Mutating an antibody Fv against molybdopterin converting factor subunit 1

The target is molybdopterin converting factor, subunit 1, from Coprothermobacter: MRITVQINDYFNRYGVRSGEIELPAGATVADLLKSLGIPLSEIGFVVRNSTVLKETEQLRDGDVVLILPFVLGG

The starting Fv, with its heavy chain (HC) and light chain (LC) each numbered sequentially: VH: QVQLVQSEAEVKKPGSSVKVSCKASGGSSDFFIDSWVRQAPGQGLEWMGGILPFRDRTNYAQKFQGRVTITADKSTSTAYMELSSLRSEDTAVYYCARIQVIITENKITIKQYWGQGTLVTVSS VL: DIQMTQSPSSLSASVGDRVTITCRASQSIGKHLNWYQQKPGKAPKLLIYAASKLESGVPSRFSGSGSGTDFTLTISSLQPEDFATYYCQQYYSSDLTFGQGTKVEIK

Here is the predicted structure of the unmutated complex.
């Protein structure tokens, strides 16, 4: 299945850029992050259609997700 | 609009612990990061750590690793910072801050809110 | 950890002056830098995020610039309410650090 990922610039340190990625059917948010090489400890939120996803949430073909880091200031 | 109200000032003896609370009101989102920052009298700001309750994750400043514990109680909308083995140099105003993430129709807005501060005085 | 060094430590200025405050990181932090204003007895207030982006409700006389290791906060025409201490903060690492602060005083 194809997923469109919108990456916050923080994650450029892992060599990750916004774009499309192909994942096996039934892949989760955790599987997406592992495929991108992003440690789970670096994640703040993964957002689909105004909904924040947990790591265990299954992705669907054509999903558009935004990835935000834990580190946002404060 | 979110408001953060912190617990009252405390006087503690060296070697004891303090637990400062930060109660949030006025927000409707579960998507936030709570941060703790302290400031000793006449000194600058010092980040202590933060918590992301949605993912049950915490980060601590290396300086405080092993002495600080940051927790959250979702049912009361309250965050806590506990500092152990207190010394005189821990005398400071302790602030909580919230980085609120607001999500509407694929639009993301990030806002910061700060508590009023809690003075913790460590003296013998 | 990433050390943040502000310059100057303090300055005296008059209303209407252009004020420039600098912040230097010990390693490249990209644009992962915030600027805060703090008045005596008050909590810090976010002014600038992502090095150059103005926070909602902050007057346009405040601006931020820089990337990598060298950053600048500029107040184009100092107002009476701008006399405060200003802090930079890096959020490039998970161990966030502030600069030591710059106090802006009335001349």
């Amino acid at each position: 299945m194809r997923i469109t990922v919108q990456i916050n610039d923080y994650f450029n340190r892992y060599g990750v850029r916004s774009g499309e990625i192909e994942l096996p059917a039934g892949a989760t948010v955790a599987d997406l992050l592992k495929s991108l090489g992003i440690p789970l400890s670096e994640i703040g939120f993964v957002v689909r259609n105004s909904t924040v996803l947990k790591e265990t949430e299954q992705l669907r073909d054509g999903d558009v997700v935004l990835i935000l880091p834990f580190v946002l200031g404060g | 609009q979110v408001q953060l109200v912190q617990s009252e000032a405390e006087v503690k003896k060296p070697g004891s612990s303090v637990k400062v609370s930060c109660k949030a009101s006025g927000g409707s989102s579960d998507f936030f990061i709570d941060s703790w920052v302290r400031q000793a009298p006449g000194q600058g700001l010092e980040w202590m750590g933060g918590i992301l309750p949605f993912r049950d994750r915490t980060n601590y400043a290396q300086k405080f690793q092993g002495r600080v514990t940051i927790t959250a109680d979702k049912s009361t909308s309250t965050a806590y910072m506990e500092l152990s083995s207190l010394r005189s140099e821990d005398t400071a105003v302790y602030y909580c801050a919230r980085i609120q993430v607001i999500i509407t129709e694929n639009k993301i807005t990030i806002k910061q809110y700060w508590g009023q501060g809690t003075l913790v005085t460590v003296s013998s | 950890d990433i050390q943040m060094t502000q310059s100057p430590s303090s300055l005296s200025a008059s209303v209407g002056d252009r004020v420039t405050i600098t912040c230097r990181a010990s390693q490249s932090i990209g644009k992962h830098l915030n600027w805060y204003q703090q008045k005596p007895g008050k909590a810090p207030k976010l002014l600038i995020y992502a090095a150059s982006k103005l926070e909602s409700g902050v007057p346009s006389r405040f601006s931020g610039s820089g990337s990598g290791t060298d950053f600048t906060l500029t107040i184009s025409s100092l107002q009476p309410e701008d006399f405060a201490t200003y802090y930079c903060q890096q959020y490039y690492s998970s161990d966030l650090t502030f600069g030591q602060g710059t106090k802006v005083e009335i001349k």

All structures and binding effects here are model predictions, and experiments might show something different.

Variant 1. If HC N106T is made, binding to the target is predicted to be comparable. In CDR-H3, N106 forms a hydrogen bond through its backbone to target S50, whereas T106 holds no lasting contact. That bond at the loop's edge appears dispensable, and the starting Fv remains the parent sequence.

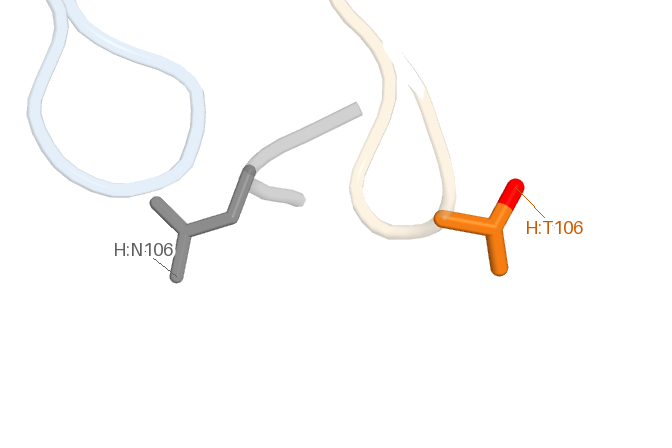
HC N106T, with the old binder overlaid on the new pose, the old side chain gray and the new one orange; target residues, blue in close-ups, are too distant to appear. Dashes in these pictures mark polar contacts in a single prediction; the discussion ignores those that don't recur across predictions.

Variant 2. For the HC I108Y variant, predicted affinity rises relative to the parent sequence. I108, in CDR-H3, lies against the target's strand residues V47, L66 and L68, and the tyrosine keeps only L68. Elsewhere, HC N106 gains hydrogen bonds to the backbone of target N49 and V64, and HC R57 meets target S41. The larger ring may help by reseating the loop, since its own packing does not explain the gain. I108Y is carried forward.

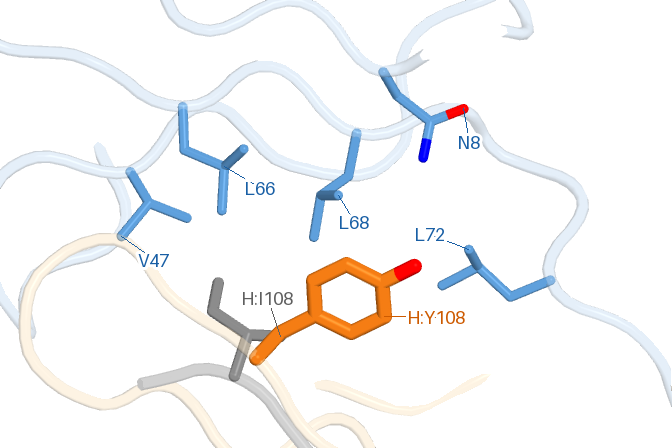
HC I108Y with target N8, V47, L66, L68 and L72.

Variant 3. HC R57L probably improves binding, according to the model. In the parent sequence, this CDR-H2 arginine rests on target S41 and F70 and hydrogen-bonds to the S41 backbone. Leucine keeps the packing without the bond, while HC R55 slips off target G44. A compact nonpolar side chain may suit the F70 ring better than a flexible, charged one that is costly to strip of water. R57L joins the parent sequence.

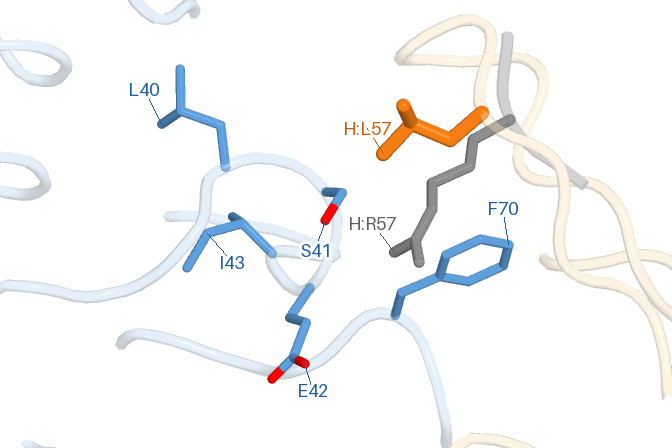
HC R57L with target L40, S41, E42, I43 and F70.

Variant 4. Following HC F31H/L52P/R55F, the Fv is expected to bind less tightly. H31, in CDR-H1, keeps the contacts with target F45 and V52. In CDR-H2, proline retains target F70 but gives up G44 and F45. F55 finds a largely nonpolar patch that includes target L33, L40 and V46, but cannot reproduce the arginine's salt bridge to target E55 or its hydrogen bonds to the L40 and I43 backbone. Nearby contacts also shift, with HC L57 leaving target F70 and HC W47 meeting it. The lost polar bonds are a plausible cause, though the mutations cannot be separated. None is kept.

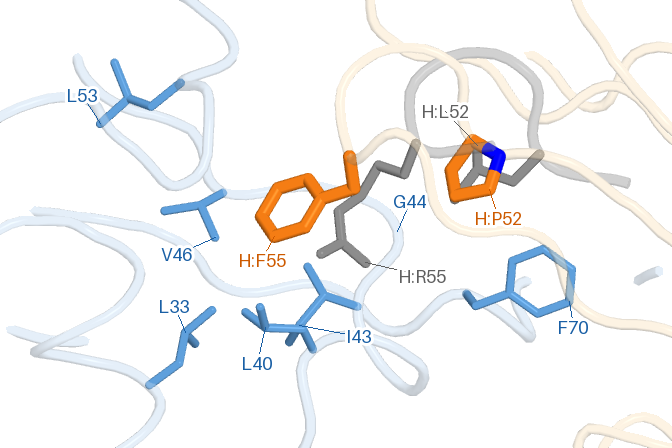
HC R55F and L52P with target L33, L40, I43, G44, V46, L53 and F70.

Variant 5. If HC I51V/Y108L/I110Y is made, predicted binding is poorer. Position 51 in CDR-H2 only grazes target F70 with either residue. In CDR-H3, L108 still touches target L68, and both Y110 and HC I99 now pack against target L72. That added packing does not yield a better design. Removing the helpful tyrosine at 108 may be responsible, although either other mutation could contribute. The parent sequence stands.

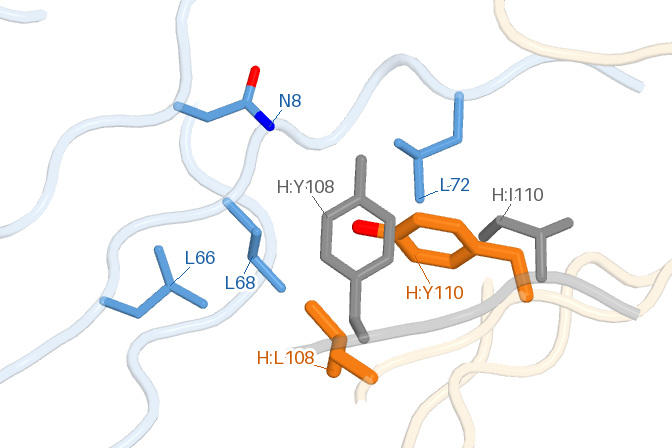
HC Y108L and I110Y with target N8, L66, L68 and L72.

Variant 6. For the HC E105Q variant, computed affinity stays level. This CDR-H3 residue keeps its backbone hydrogen bond to target S50 and adds a backbone-to-backbone bond with N49, while LC H32 gains a bond to target N8. Because position 105 binds through its main chain, the side chain's charge may matter little. The mutation is not adopted.

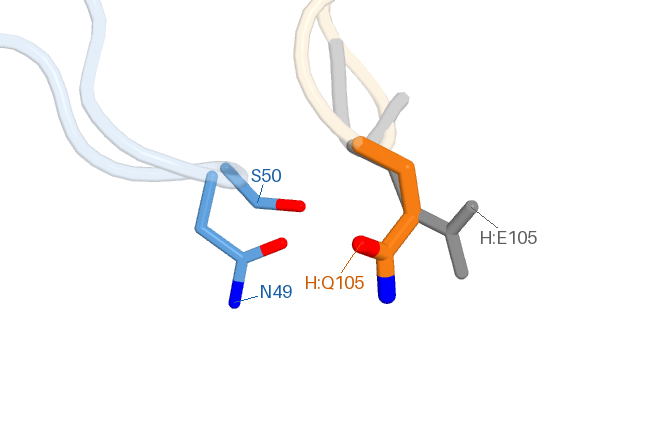
HC E105Q with target N49 and S50.

Variant 7. HC F32S/I33H/F54I is predicted to impair binding. Position 32 in CDR-H1 remains at the fringe of target F45, and I54 in CDR-H2 covers F45 and V52 as phenylalanine does. H33 keeps target F70 but loses L72. Farther along the target's C-terminal tail, HC I99 loses G73, and HC S35 and W114 lose G74. A polar histidine may fit poorly beside the nonpolar F70 and L72, but it is not tested alone. The parent sequence is retained.

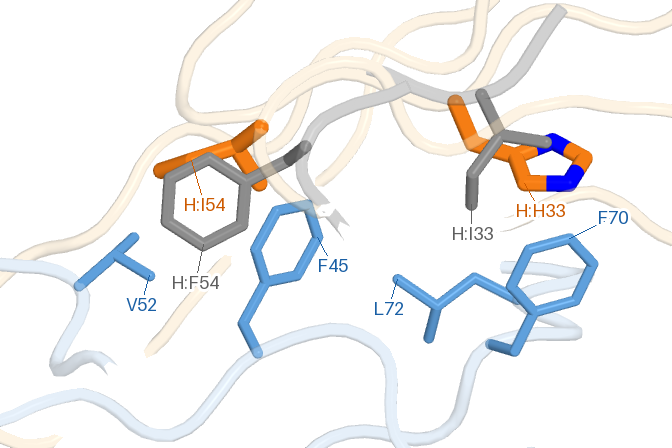
HC F54I and I33H with target F45, V52, F70 and L72.

Variant 8. Following HC D30E, the Fv is expected to bind about as tightly as the parent sequence. Neither acidic residue at this CDR-H1 position makes a stable target contact, so the extra methylene has little to act on. D30 stays.

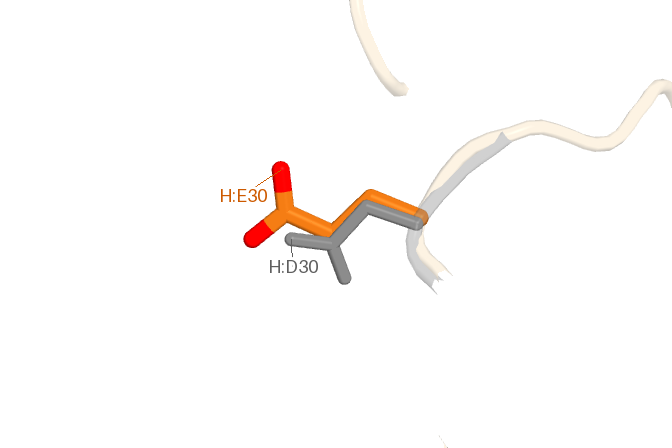
HC D30E, with no target residue near enough to be drawn.

Variant 9. If HC F32Y is made, modelled binding is comparable. Both rings only brush target F45, and the added hydroxyl finds no partner on the target. This peripheral CDR-H1 site tolerates the swap, but the parent sequence is unchanged.

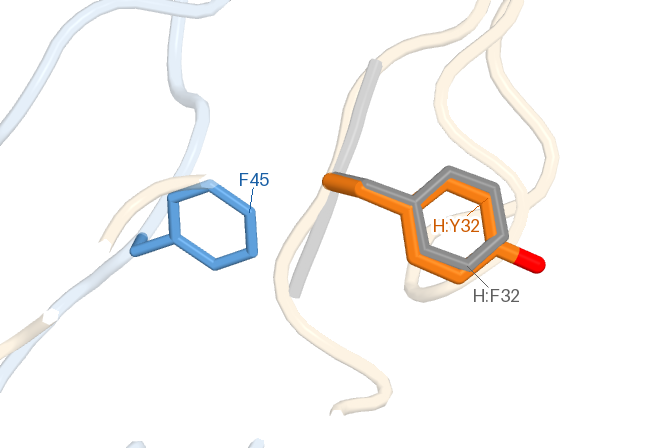
HC F32Y with target F45.

Variant 10. For the LC Y92Q variant, predicted affinity holds steady. Y92, in CDR-L3, lies against the target's helix residue R13 and hydrogen-bonds to it through its own backbone. Glutamine preserves that bond and replaces the ring packing with a side-chain hydrogen bond. The two ways of engaging arginine seem about equivalent, and Y92 is retained.

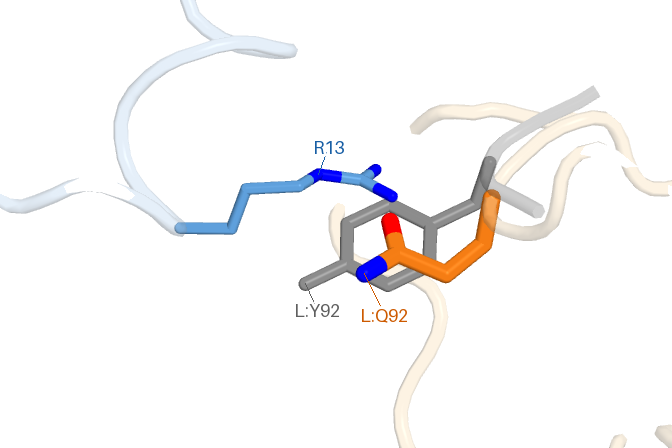
LC Y92Q with target R13.

Variant 11. HC F54L probably makes no difference to binding, by this prediction. The smaller leucine keeps target F45 but no longer reaches V52, and LC H32 loses a hydrogen bond to target D9. Nonpolar contact with F45 appears sufficient at this CDR-H2 position, even without a ring. The parent sequence keeps F54.

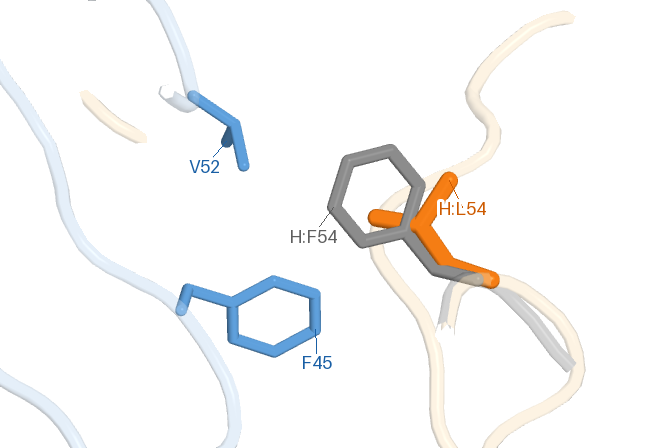
HC F54L with target F45 and V52.

Variant 12. Following HC F31Y/F54N/R55F, the Fv is predicted to bind far less tightly. Y31 still covers target F45 and V52, but the small, polar N54 loses hold of both. F55 settles against F45, giving up the salt bridge to target E55 and the bonds to the L40 and I43 backbone. HC L57 also leaves target S41 and F70, while LC H32 gains a bond to target N8. CDR-H2 thus loses nonpolar and polar anchors together, which may explain the size of the drop. R55F is shared with variant 4, making it a suspect without isolating it. These mutations are discarded.

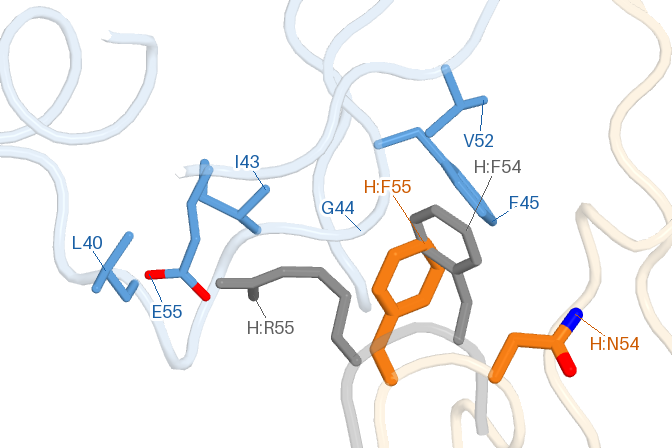
HC R55F and F54N with target L40, I43, G44, F45, V52 and E55.

Variant 13. If HC I103G is made, binding is expected to be comparable. I103, in CDR-H3, packs against target V47 and S50, whereas glycine only skims V47 and the N49 to V52 stretch. LC Y91 also loses target V71. The contacts do not explain why removing a whole side chain costs so little. I103 remains in the parent sequence.

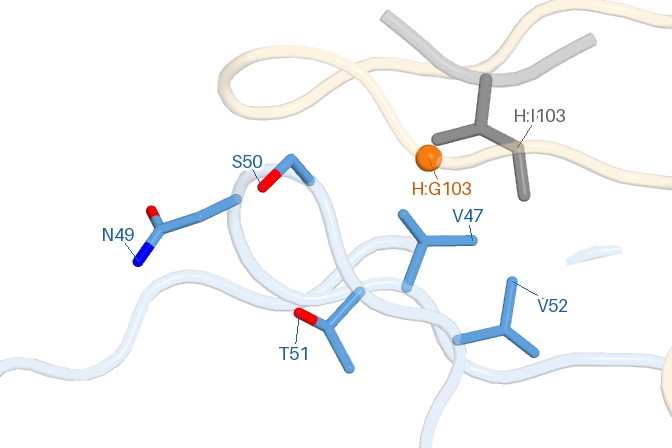
HC I103G with target V47, N49, S50, T51 and V52.

Variant 14. For the HC F31M/F32Y/F54L variant, predicted affinity rises. M31 and L54 both pack against target F45 and V52, as the phenylalanines they replace do, and Y32 stays peripheral. Contacts at the target's tail rearrange: HC Y108 gains L72, LC N34 hydrogen-bonds to the G73 backbone, and HC S35 and W114 release G74. LC H32 also leaves target Y10. F32Y and F54L are each neutral alone, which points to F31M or to the combination. Flexible methionine beside a smaller leucine may fit around F45 better than two rigid rings. All three mutations enter the parent sequence.

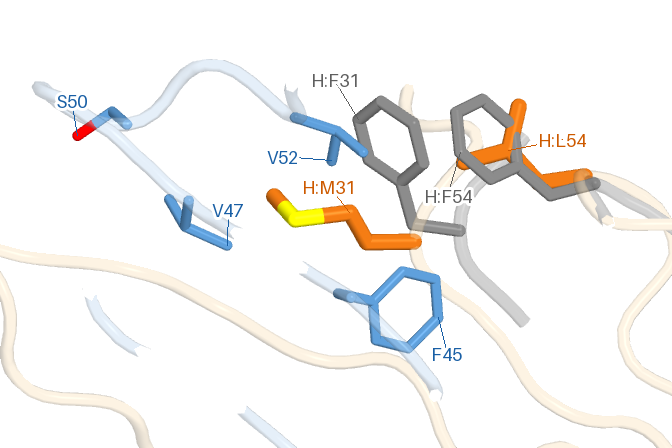
HC F31M and F54L with target F45, V47, S50 and V52.

Variant 15. HC D30E, now next to M31, is predicted to leave binding essentially unchanged. Aspartate here grazes target F45, and the longer glutamate grazes V52 as well. These nonpolar residues offer a carboxylate no partner, which fits the neutral result in both backgrounds. D30 is kept.

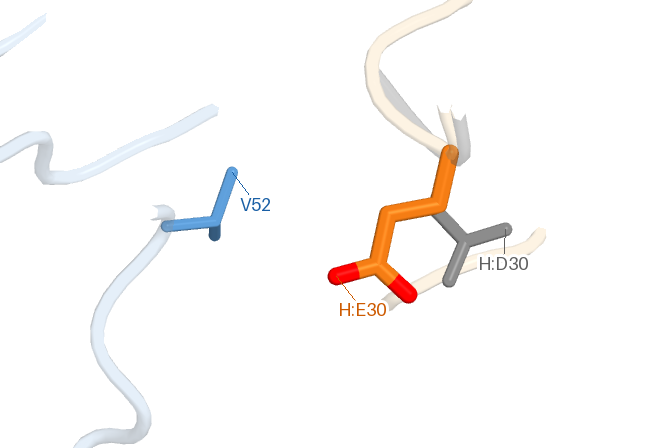
HC D30E with target V52.

Variant 16. Following HC M31I, the Fv is expected to bind less tightly. Isoleucine touches the same target residues, F45 and V52, while the LC N34 hydrogen bond moves from the backbone of target G73 to that of G74. The contacts alone say little about the loss. Since both residues are nonpolar, shape is the likelier reason: isoleucine branches next to the backbone and may fit less readily than methionine. M31 stays.

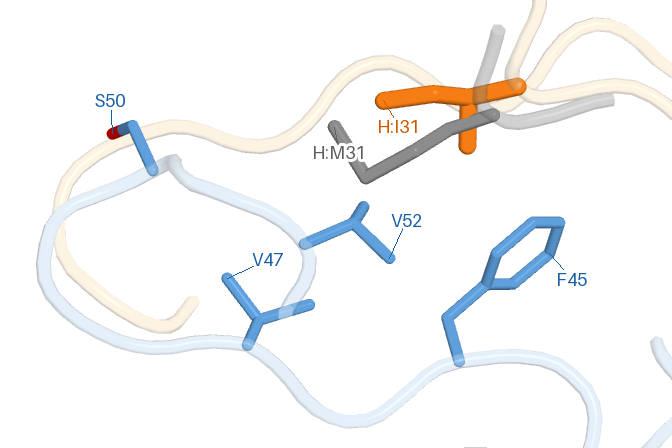
HC M31I with target F45, V47, S50 and V52.

Variant 17. If HC I99T is made, predicted binding is comparable. I99, in CDR-H3, packs against target G73, whereas the smaller threonine sits only loosely near L72, G73 and G74. LC N34 loses its bond to G73, but HC S35 and W114 regain G74 and LC H32 regains target Y10. These changes may offset one another, and the parent sequence is retained.

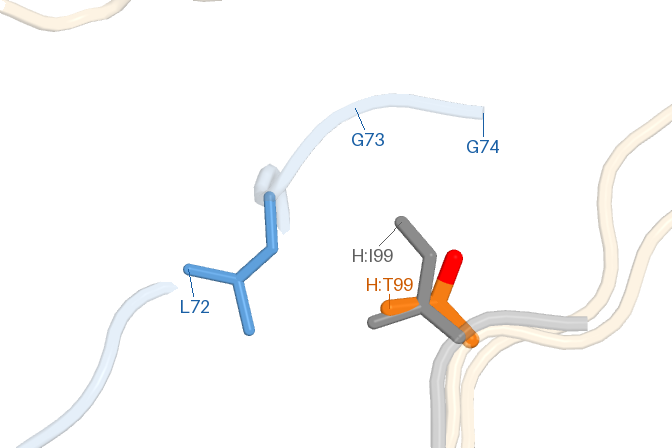
HC I99T with target L72, G73 and G74.

The best design is variant 14, which carries HC F31M/F32Y/F54L/R57L/I108Y. Its interface is modelled with confidence, and it is predicted to bind far better than the starting Fv.

Its sequence: VH: QVQLVQSEAEVKKPGSSVKVSCKASGGSSDMYIDSWVRQAPGQGLEWMGGILPLRDLTNYAQKFQGRVTITADKSTSTAYMELSSLRSEDTAVYYCARIQVIITENKYTIKQYWGQGTLVTVSS VL: DIQMTQSPSSLSASVGDRVTITCRASQSIGKHLNWYQQKPGKAPKLLIYAASKLESGVPSRFSGSGSGTDFTLTISSLQPEDFATYYCQQYYSSDLTFGQGTKVEIK

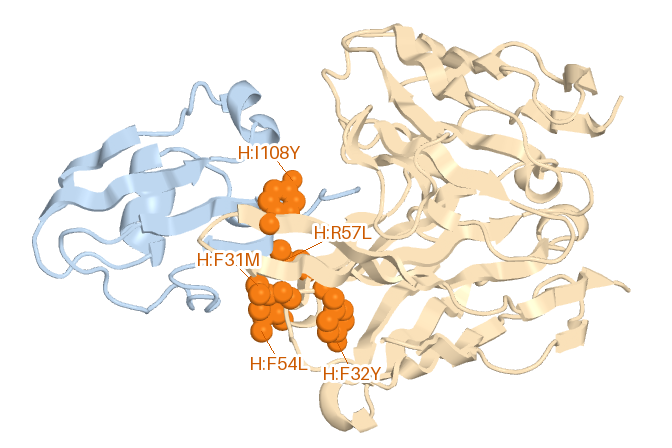
The whole final complex, with the target pale blue, the Fv pale orange and side chains that differ from the start shown as orange spheres.

The predictions favor nonpolar side chains of suitable shape around target F45, V52 and F70. HC M31 and L54 cover F45 and V52, HC I33 and L52 span F45 and F70, HC V101 adds to the packing on F45, and HC L57 rests on S41 and F70. Methionine is favored over isoleucine at HC 31, leucine over arginine at HC 57, and either leucine or phenylalanine serves at HC 54. Tyrosine is favored at HC 108, where in the best design it lies against target L66, L68 and L72 and hydrogen-bonds to N8.

Among polar contacts, the predictions support keeping HC R55, which pairs with target E55 and bonds to the backbone of L40 and I43. LC N34 and Y91 hold the tail at target G73, and LC 92 engages target R13 with either tyrosine or glutamine. HC 30, 32, 99, 103, 105 and 106 each tolerate the single mutations tried, with no clear gain.

Besides isoleucine at HC 31, the predictions disfavor combinations that replace HC R55 or Y108, put proline at HC 52, or bring polar residues into HC 33 or 54, although the individual cost of each remains unresolved.